The starting design is a 77-residue minibinder that sits against its target, a TonB family protein from Pistricoccus aurantiacus, by pairing one of its strands with a target strand and laying its sheet across a target helix.

Target sequence: MQPHDEPLRDSLTRAARDRYIADWTRRVEDIGNRRYPAPAHLAGQLRIRVVIRPDGQLAQAEVIQSSGHPELDRAALNAVEAAAPYRPFDQGLAGLERLEFTRTWRFGKGNNFGVH

Starting binder: MHLVVRAPRPYPAEKILEIKDKYAEKYPYTRYEEFEDGVAVYFELRSEEDLEKALEEFRELGIDFWYMVTGDDNEEQ

Co-folded model of the target and the binder:
């Protein structure tokens, strides 16, 4: 890779990364909503670090910021683990040995019924 | 930014679809899916303003619901 091409390649790689993560998020939400729905009465925010190999295998999933509710943290981890393996890297991610990212998940109640 | 709204049965499917269709005009990846125990509506929104507007529309239905927001580039907050 020529150094003067790094800004363009970085931009293309970021776009491919964003597309992969969007697809990842859709799959995890689908699996989570069907199999590991978050408890309806709990609210909070958690952050998960995810590492994926080029073949789509999940290398690591770790809660790096807890929601304060083990049930919410567990539901998120269960969904990520159950949704694996993910699709292999496409050409836009060629050359990456791993894809590492974080996701923030916020859980809330619609009408705050019974909780303030 | 991804929003998933969940509601248990019974739910006003026609009204929920109206909300989904409104946002589908601006955000083409919106989805509606029914389960045995309820419904989920998926939105891929690009602003907190639209997130709050969508949640307000569900609140105006007067139904029981909960939601999940999956964010991405809020590491600095």
């Amino acid at each position: 890779m020529q150094p003067h091409d790094e800004p363009l390649r970085d931009s293309l790689t970021r776009a491919a990364r964003d597309r992969y993560i969007a697809d990842w998020t859709r799959r995890v939400e689908d699996i989570g909503n069907r199999r590991y729905p978050a408890p309806a009465h709990l609210a909070g925010q958690l952050r998960i670090r995810v590492v994926i190999r080029p073949d789509g295998q999940l290398a690591q999933a770790e809660v790096i910021q807890s929601s304060g509710h083990p049930e919410l943290d567990r539901a998120a981890l269960n969904a990520v683990e159950a949704a694996a393996p993910y699709r292999p890297f496409d050409q836009g991610l060629a050359g990456l040995e791993r894809l590492e990212f974080t996701r923030t998940w916020r859980f809330g109640k619609g009408n705050n019924f019974g909780v303030h | 930014m991804h929003l998933v709204v969940r509601a248990p049965r019974p739910y006003p499917a026609e009204k929920i679809l109206e909300i989904k269709d409104k946002y589908a005009e601006k955000y083409p990846y919106t989805r509606y899916e029914e389960f045995e125990d309820g419904v989920a509506v998926y939105f891929e929104l690009r602003s907190e303003e639209d997130l709050e507007k969508a949640l307000e529309e569900f609140r105006e239905l007067g139904i029981d619901f909960w939601y999940m927001v999956t964010g991405d580039d809020n590491e600095e907050q």

All structures and binding effects here are computed predictions, with no experimental measurement behind them.

Along the binder's fourth strand, Phe65, Tyr67, Val69 and Gly71 form backbone hydrogen bonds with target Gly110, Gly108, Arg106 and Thr104, respectively. Binder Met68 and Thr70 point toward target Trp105 and the helix, where the other binder strands meet target Thr25, Arg26, Glu29, Asn33 and Arg34. Every change is made in the binder and judged against the reference, the best design so far, which at first is the starting design.

Problem: What does Arg6Val/Glu48Arg/Val69Glu do, spanning the first strand, second helix and fourth strand?

Solution: Predicted affinity is lower. In the reference, Arg6 only grazes the target, while Glu48 forms a salt bridge with target Arg106 and Val69 rests against that same arginine. The new complex cannot be modelled reliably, so disruption around Arg106 is only a possible cause.

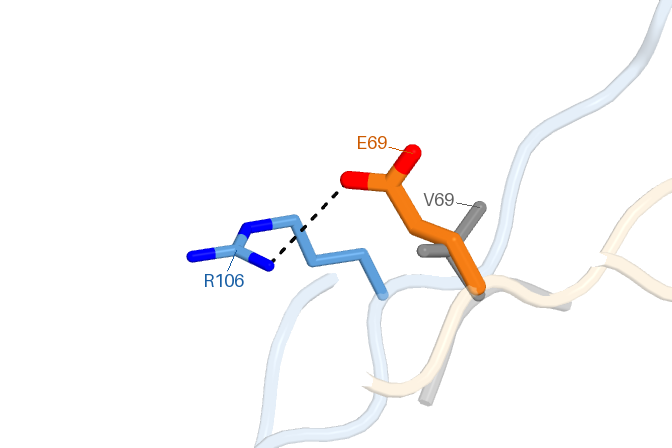
Val69Glu beside target Arg106, with the old side chain gray, the new one orange and the target residue blue. Throughout, dashed lines are the polar contacts of just the one model drawn; the text counts only contacts that most of the models share.

Problem: What if Glu48 stays and the changes are Arg6Ala/Val69Gln?

Solution: The modelled interaction gets weaker, with no dependable placement of the binder. Glutamine is more polar than valine and favors strands less, which may matter opposite target Arg106, but its effect cannot be separated from the loss of binder Arg6.

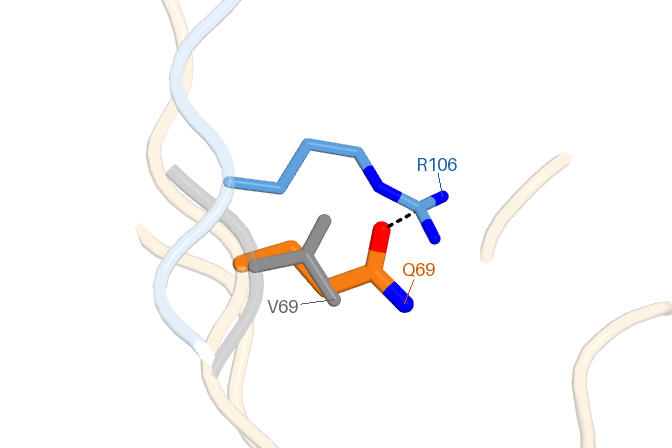
Val69Gln next to target Arg106.

Problem: How does Val69Ile fare alone?

Solution: Predicted binding is essentially unchanged. Isoleucine, branched and nonpolar like valine, keeps both the backbone bond and the packing with target Arg106. Binder Glu48 loses its salt bridge to that arginine, suggesting the bridge is dispensable. The reference stays.

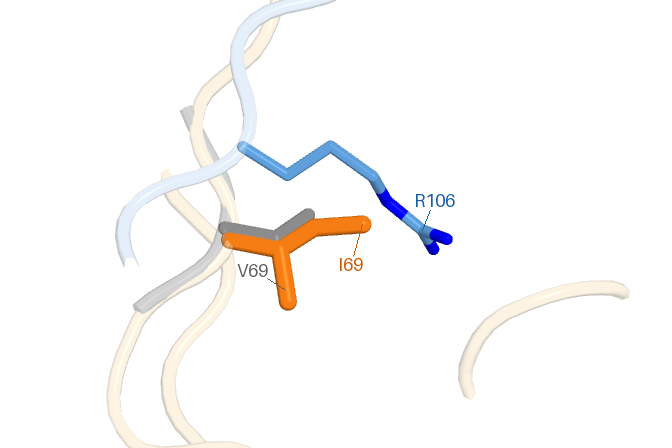
Val69Ile next to target Arg106.

Problem: What follows from Met1Leu/Glu44Ala, in the first and third strands?

Solution: Predicted binding is reduced. Met1 has no lasting contact, whereas Glu44 pairs with the positive charge of target Arg26, which alanine cannot do. That makes position 44 the likelier cause, though the new arrangement is too uncertain to confirm it.

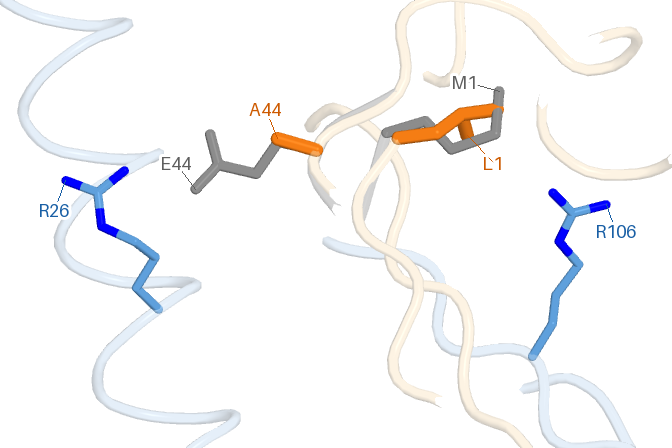
Glu44Ala and Met1Leu, with target Arg26 and Arg106.

Problem: In the second strand, what does Phe35His do?

Solution: It lowers predicted affinity. Phe35 lies against target Asn33, and a smaller, more polar ring may cover this part of the helix less well. No trustworthy model shows where the histidine goes.

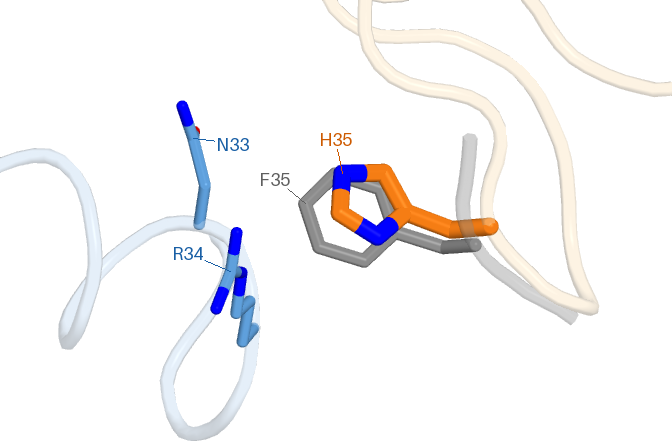
Phe35His with target Asn33 and Arg34.

Problem: And Tyr29Ser, in a binder loop?

Solution: The modelled interaction weakens. Tyr29 leans on target Arg26, whose long side chain suits an aromatic neighbor. Serine probably offers too little surface, although the binder's new position is unresolved.

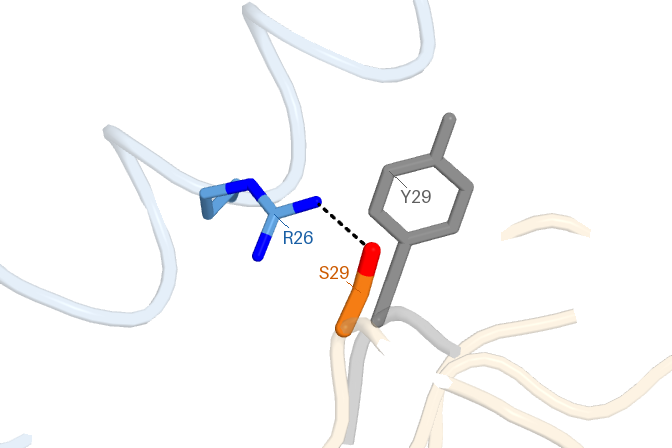
Tyr29Ser near target Arg26.

Problem: How does the third strand take Ala40Val/Glu44Phe?

Solution: Predicted affinity falls. Binder Ala40 scarcely reaches target Asn33, and Glu44 bridges to target Arg26. The changes add bulk and remove a complementary charge, but without a reliable complex neither can be singled out.

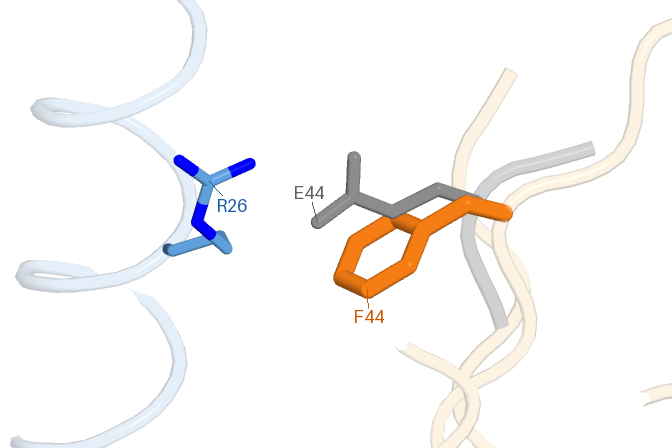
Glu44Phe near target Arg26.

Problem: What about Gly71Ser/Asp72Asn, where the fourth strand runs into the tail?

Solution: Predicted binding stays about level. Serine keeps glycine's backbone bond to target Thr104, and asparagine, like aspartate, only brushes target Thr102 and Arg103. Binder Asp73 gains a salt bridge to target Arg47 without evident benefit, and the changes are not kept.

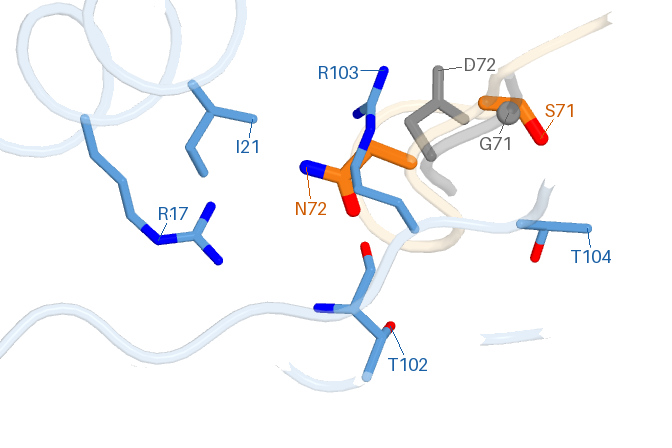
Asp72Asn and Gly71Ser, with target residues including Thr102, Arg103 and Thr104.

Problem: What comes of Glu33Asn/Tyr42Ser/Tyr67Phe, spread over three strands?

Solution: Predicted affinity hardly moves. Binder position 33 gives up both attraction to target Arg34 and a like-charge approach to target Asp30, which may cancel. Ser42 loses tyrosine's hydrogen bond to target Asn33, while Phe67 preserves the contacts along target Gly108 to Gly110. Binder Glu44 also loses its bridge to target Arg26, so that bridge alone may not explain the earlier results at position 44. The starting design remains the reference.

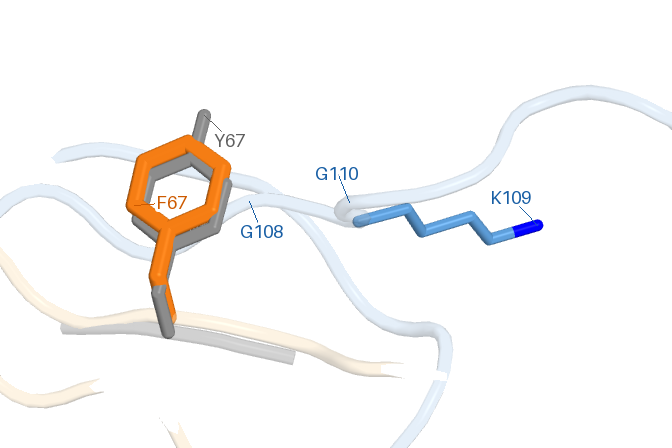
Tyr67Phe along target Gly108, Lys109 and Gly110.

Problem: What happens with Thr70Ile, in the fourth strand?

Solution: Predicted affinity is far higher, and this design becomes the reference. Threonine sits among target Thr25, Arg103 and Trp105 and hydrogen-bonds to target Glu29. Isoleucine keeps those three neighbors and gives up the bond, while binder Arg59 loses one to the backbone of target Gly110. The likely lesson is that nonpolar bulk beside the tryptophan is worth more than a hydroxyl, which must shed water to enter the site.

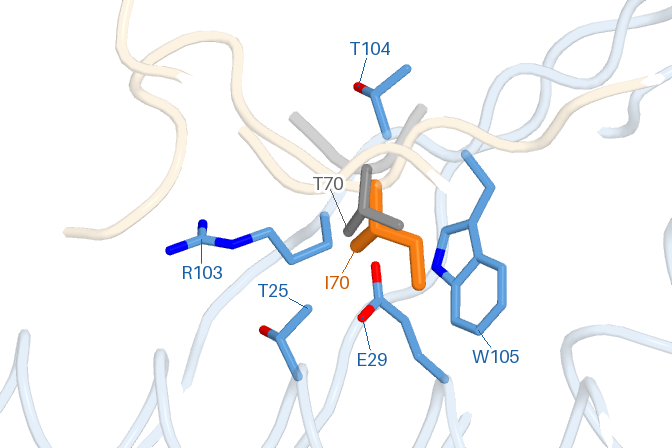
Thr70Ile among target Thr25, Glu29, Arg103, Thr104 and Trp105.

Problem: With Ile70 in place, what does the tail change Asp72Asn do alone?

Solution: The modelled interaction is about as strong as before. Either side chain makes only glancing contact with target Arg103. A new backbone hydrogen bond from binder Gly71 to that arginine brings no clear gain, and Asp72 stays.

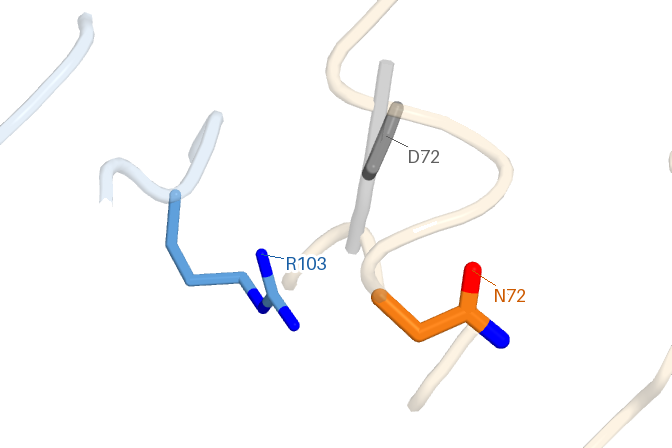
Asp72Asn beside target Arg103.

Problem: How does Glu33Gln, in the second strand, compare?

Solution: Predicted binding is effectively unchanged. Neutral glutamine only skims target Asp30 and Arg34, again removing a repulsion and an attraction together. Binder Arg59 regains its bond to target Gly110, but the reference stands.

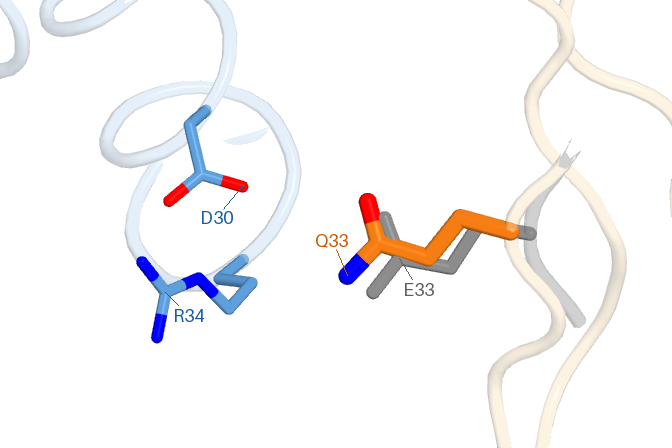
Glu33Gln with target Asp30 and Arg34.

Problem: What is the effect of Tyr29Arg/Met68Gln/Ile70Ser, in the loop and fourth strand?

Solution: The modelled interaction gets much weaker. Arg29 still touches target Arg26 but brings positive charge against positive. Gln68 keeps target Trp105 and Phe107 as neighbors while losing methionine's contact with target Glu29. Ser70 hydrogen-bonds to that glutamate and touches Trp105, yet no longer reaches target Thr25 or Arg103. Repulsion and lost packing plausibly both contribute.

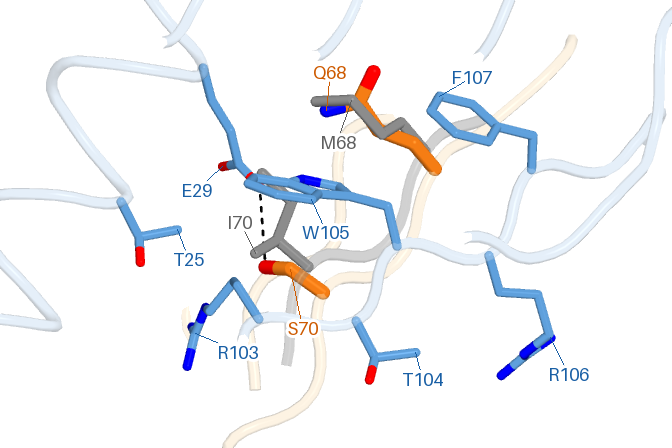
Ile70Ser and Met68Gln, with target Thr25, Glu29 and Arg103 through Phe107.

Problem: What does Gly71Ala/Glu76Leu do at the strand's end and in the tail?

Solution: Predicted binding is improved, and both changes enter the reference. Ala71 retains the backbone bond to target Thr104. Where Glu76 has no settled partner, leucine lies across target Thr104 and Arg106, while binder Glu48 and Val69 lose their side-chain contacts with that arginine. Binder Asp73 and Arg59 gain packing against target Arg47 and Gly110, respectively. Leucine's nonpolar cover is an appealing explanation, though alanine may also help by stiffening the strand.

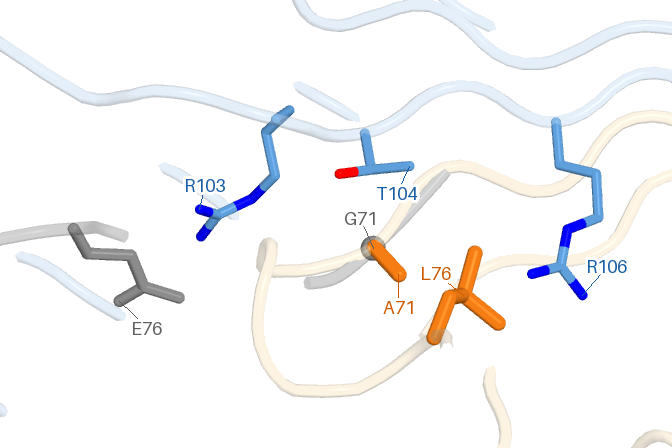
Glu76Leu and Gly71Ala with target Arg103, Thr104 and Arg106, the old binder superimposed on the new pose.

Problem: How does Lys53Arg/Val69Ile, in the second helix and fourth strand, fare?

Solution: Predicted affinity is about the same. Position 53 has no stable target contact either way. Ile69 keeps the backbone bond and restores packing with target Arg106, while binder Arg59 slips off target Gly110. Neither change is carried forward.

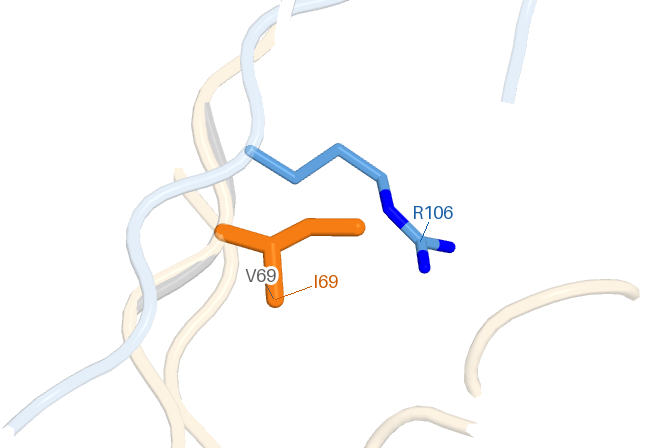
Val69Ile beside target Arg106.

Problem: What about the loop changes Tyr29Phe/Asp73Asn/Gln77Asp?

Solution: They leave predicted binding roughly unchanged, and the reference holds. Phe29 still rests on target Arg26, suggesting tyrosine's hydroxyl is unnecessary. Asn73 loses the salt bridge to target Arg47 but keeps packing there, retains a hydrogen bond to target Thr104 and adds contact with target Thr102. Asp77 forfeits only a faint touch on target Arg106.

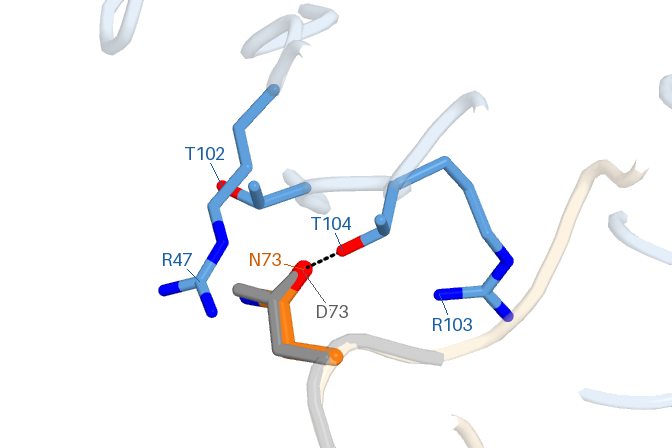
Asp73Asn with target Arg47, Thr102, Arg103 and Thr104.

Problem: What results from Val4Thr/Tyr29His/Val39Pro, in the first strand, loop and third strand?

Solution: The modelled interaction gets stronger, making this the reference. Val4 merely rests against target Glu29, whereas the similarly shaped threonine hydrogen-bonds to target Glu29 and Asn33, and binder Arg6 withdraws from the latter. His29 keeps a ring against target Arg26 and adds a hydrogen bond. Position 39 has no steady contact before or after. Better polar matching to the helix is plausible, but no single change can take the credit.

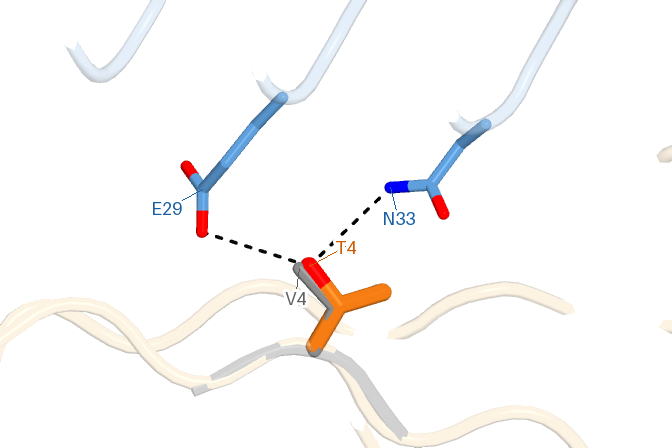
Val4Thr with target Glu29 and Asn33.

Problem: What does His29Arg/Ile70Ser do in the loop and fourth strand?

Solution: Predicted affinity is far lower. Arg29 trades histidine's hydrogen bond for a like-charge encounter with target Arg26. Ser70 bonds to target Glu29 but loses target Thr25 and Arg103, and binder His2, Tyr42 and Asp72 lose packing too. The pair is thus damaging even with Met68 intact, although the share of each change remains unknown.

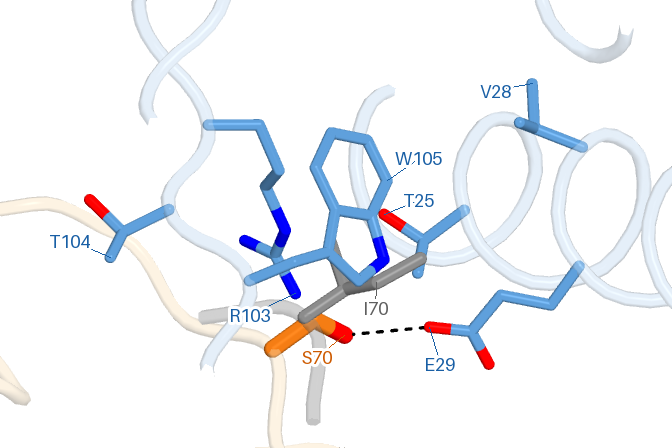
Ile70Ser among target Thr25, Val28, Glu29 and Arg103 through Trp105.

The best design overall carries Val4Thr/Tyr29His/Val39Pro/Thr70Ile/Gly71Ala/Glu76Leu, with a confidently modelled interface and far higher predicted affinity than the start.

Final binder: MHLTVRAPRPYPAEKILEIKDKYAEKYPHTRYEEFEDGPAVYFELRSEEDLEKALEEFRELGIDFWYMVIADDNELQ

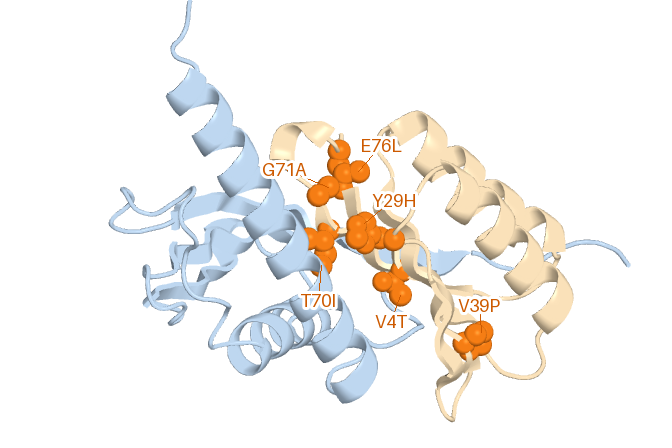
The whole final complex, with the target pale blue, the binder pale orange and side chains that differ from the start as orange spheres.

The predictions favor a binder that pairs its backbone at positions 65, 67, 69 and 71 with the target strand and places nonpolar side chains beside target Trp105. Ile70 is the clearest single gain, with Met68 packing alongside it. Position 69 accepts valine or isoleucine, and Ala71 together with Leu76 is favored near target Thr104 and Arg106.

Against the target helix, they favor a mixed binder surface: a ring at 29, phenylalanine at 35, probably a small hydrogen-bonding residue at 4, and glutamate retained at 44. Charge at binder positions 33, 72 and 73 appears to matter little. Serine at 29 and histidine at 35 are each disfavored. On the less direct evidence of combined changes, so are arginine at 29 facing target Arg26, glutamate or glutamine at 69, and serine at 70, even though that serine gains a hydrogen bond.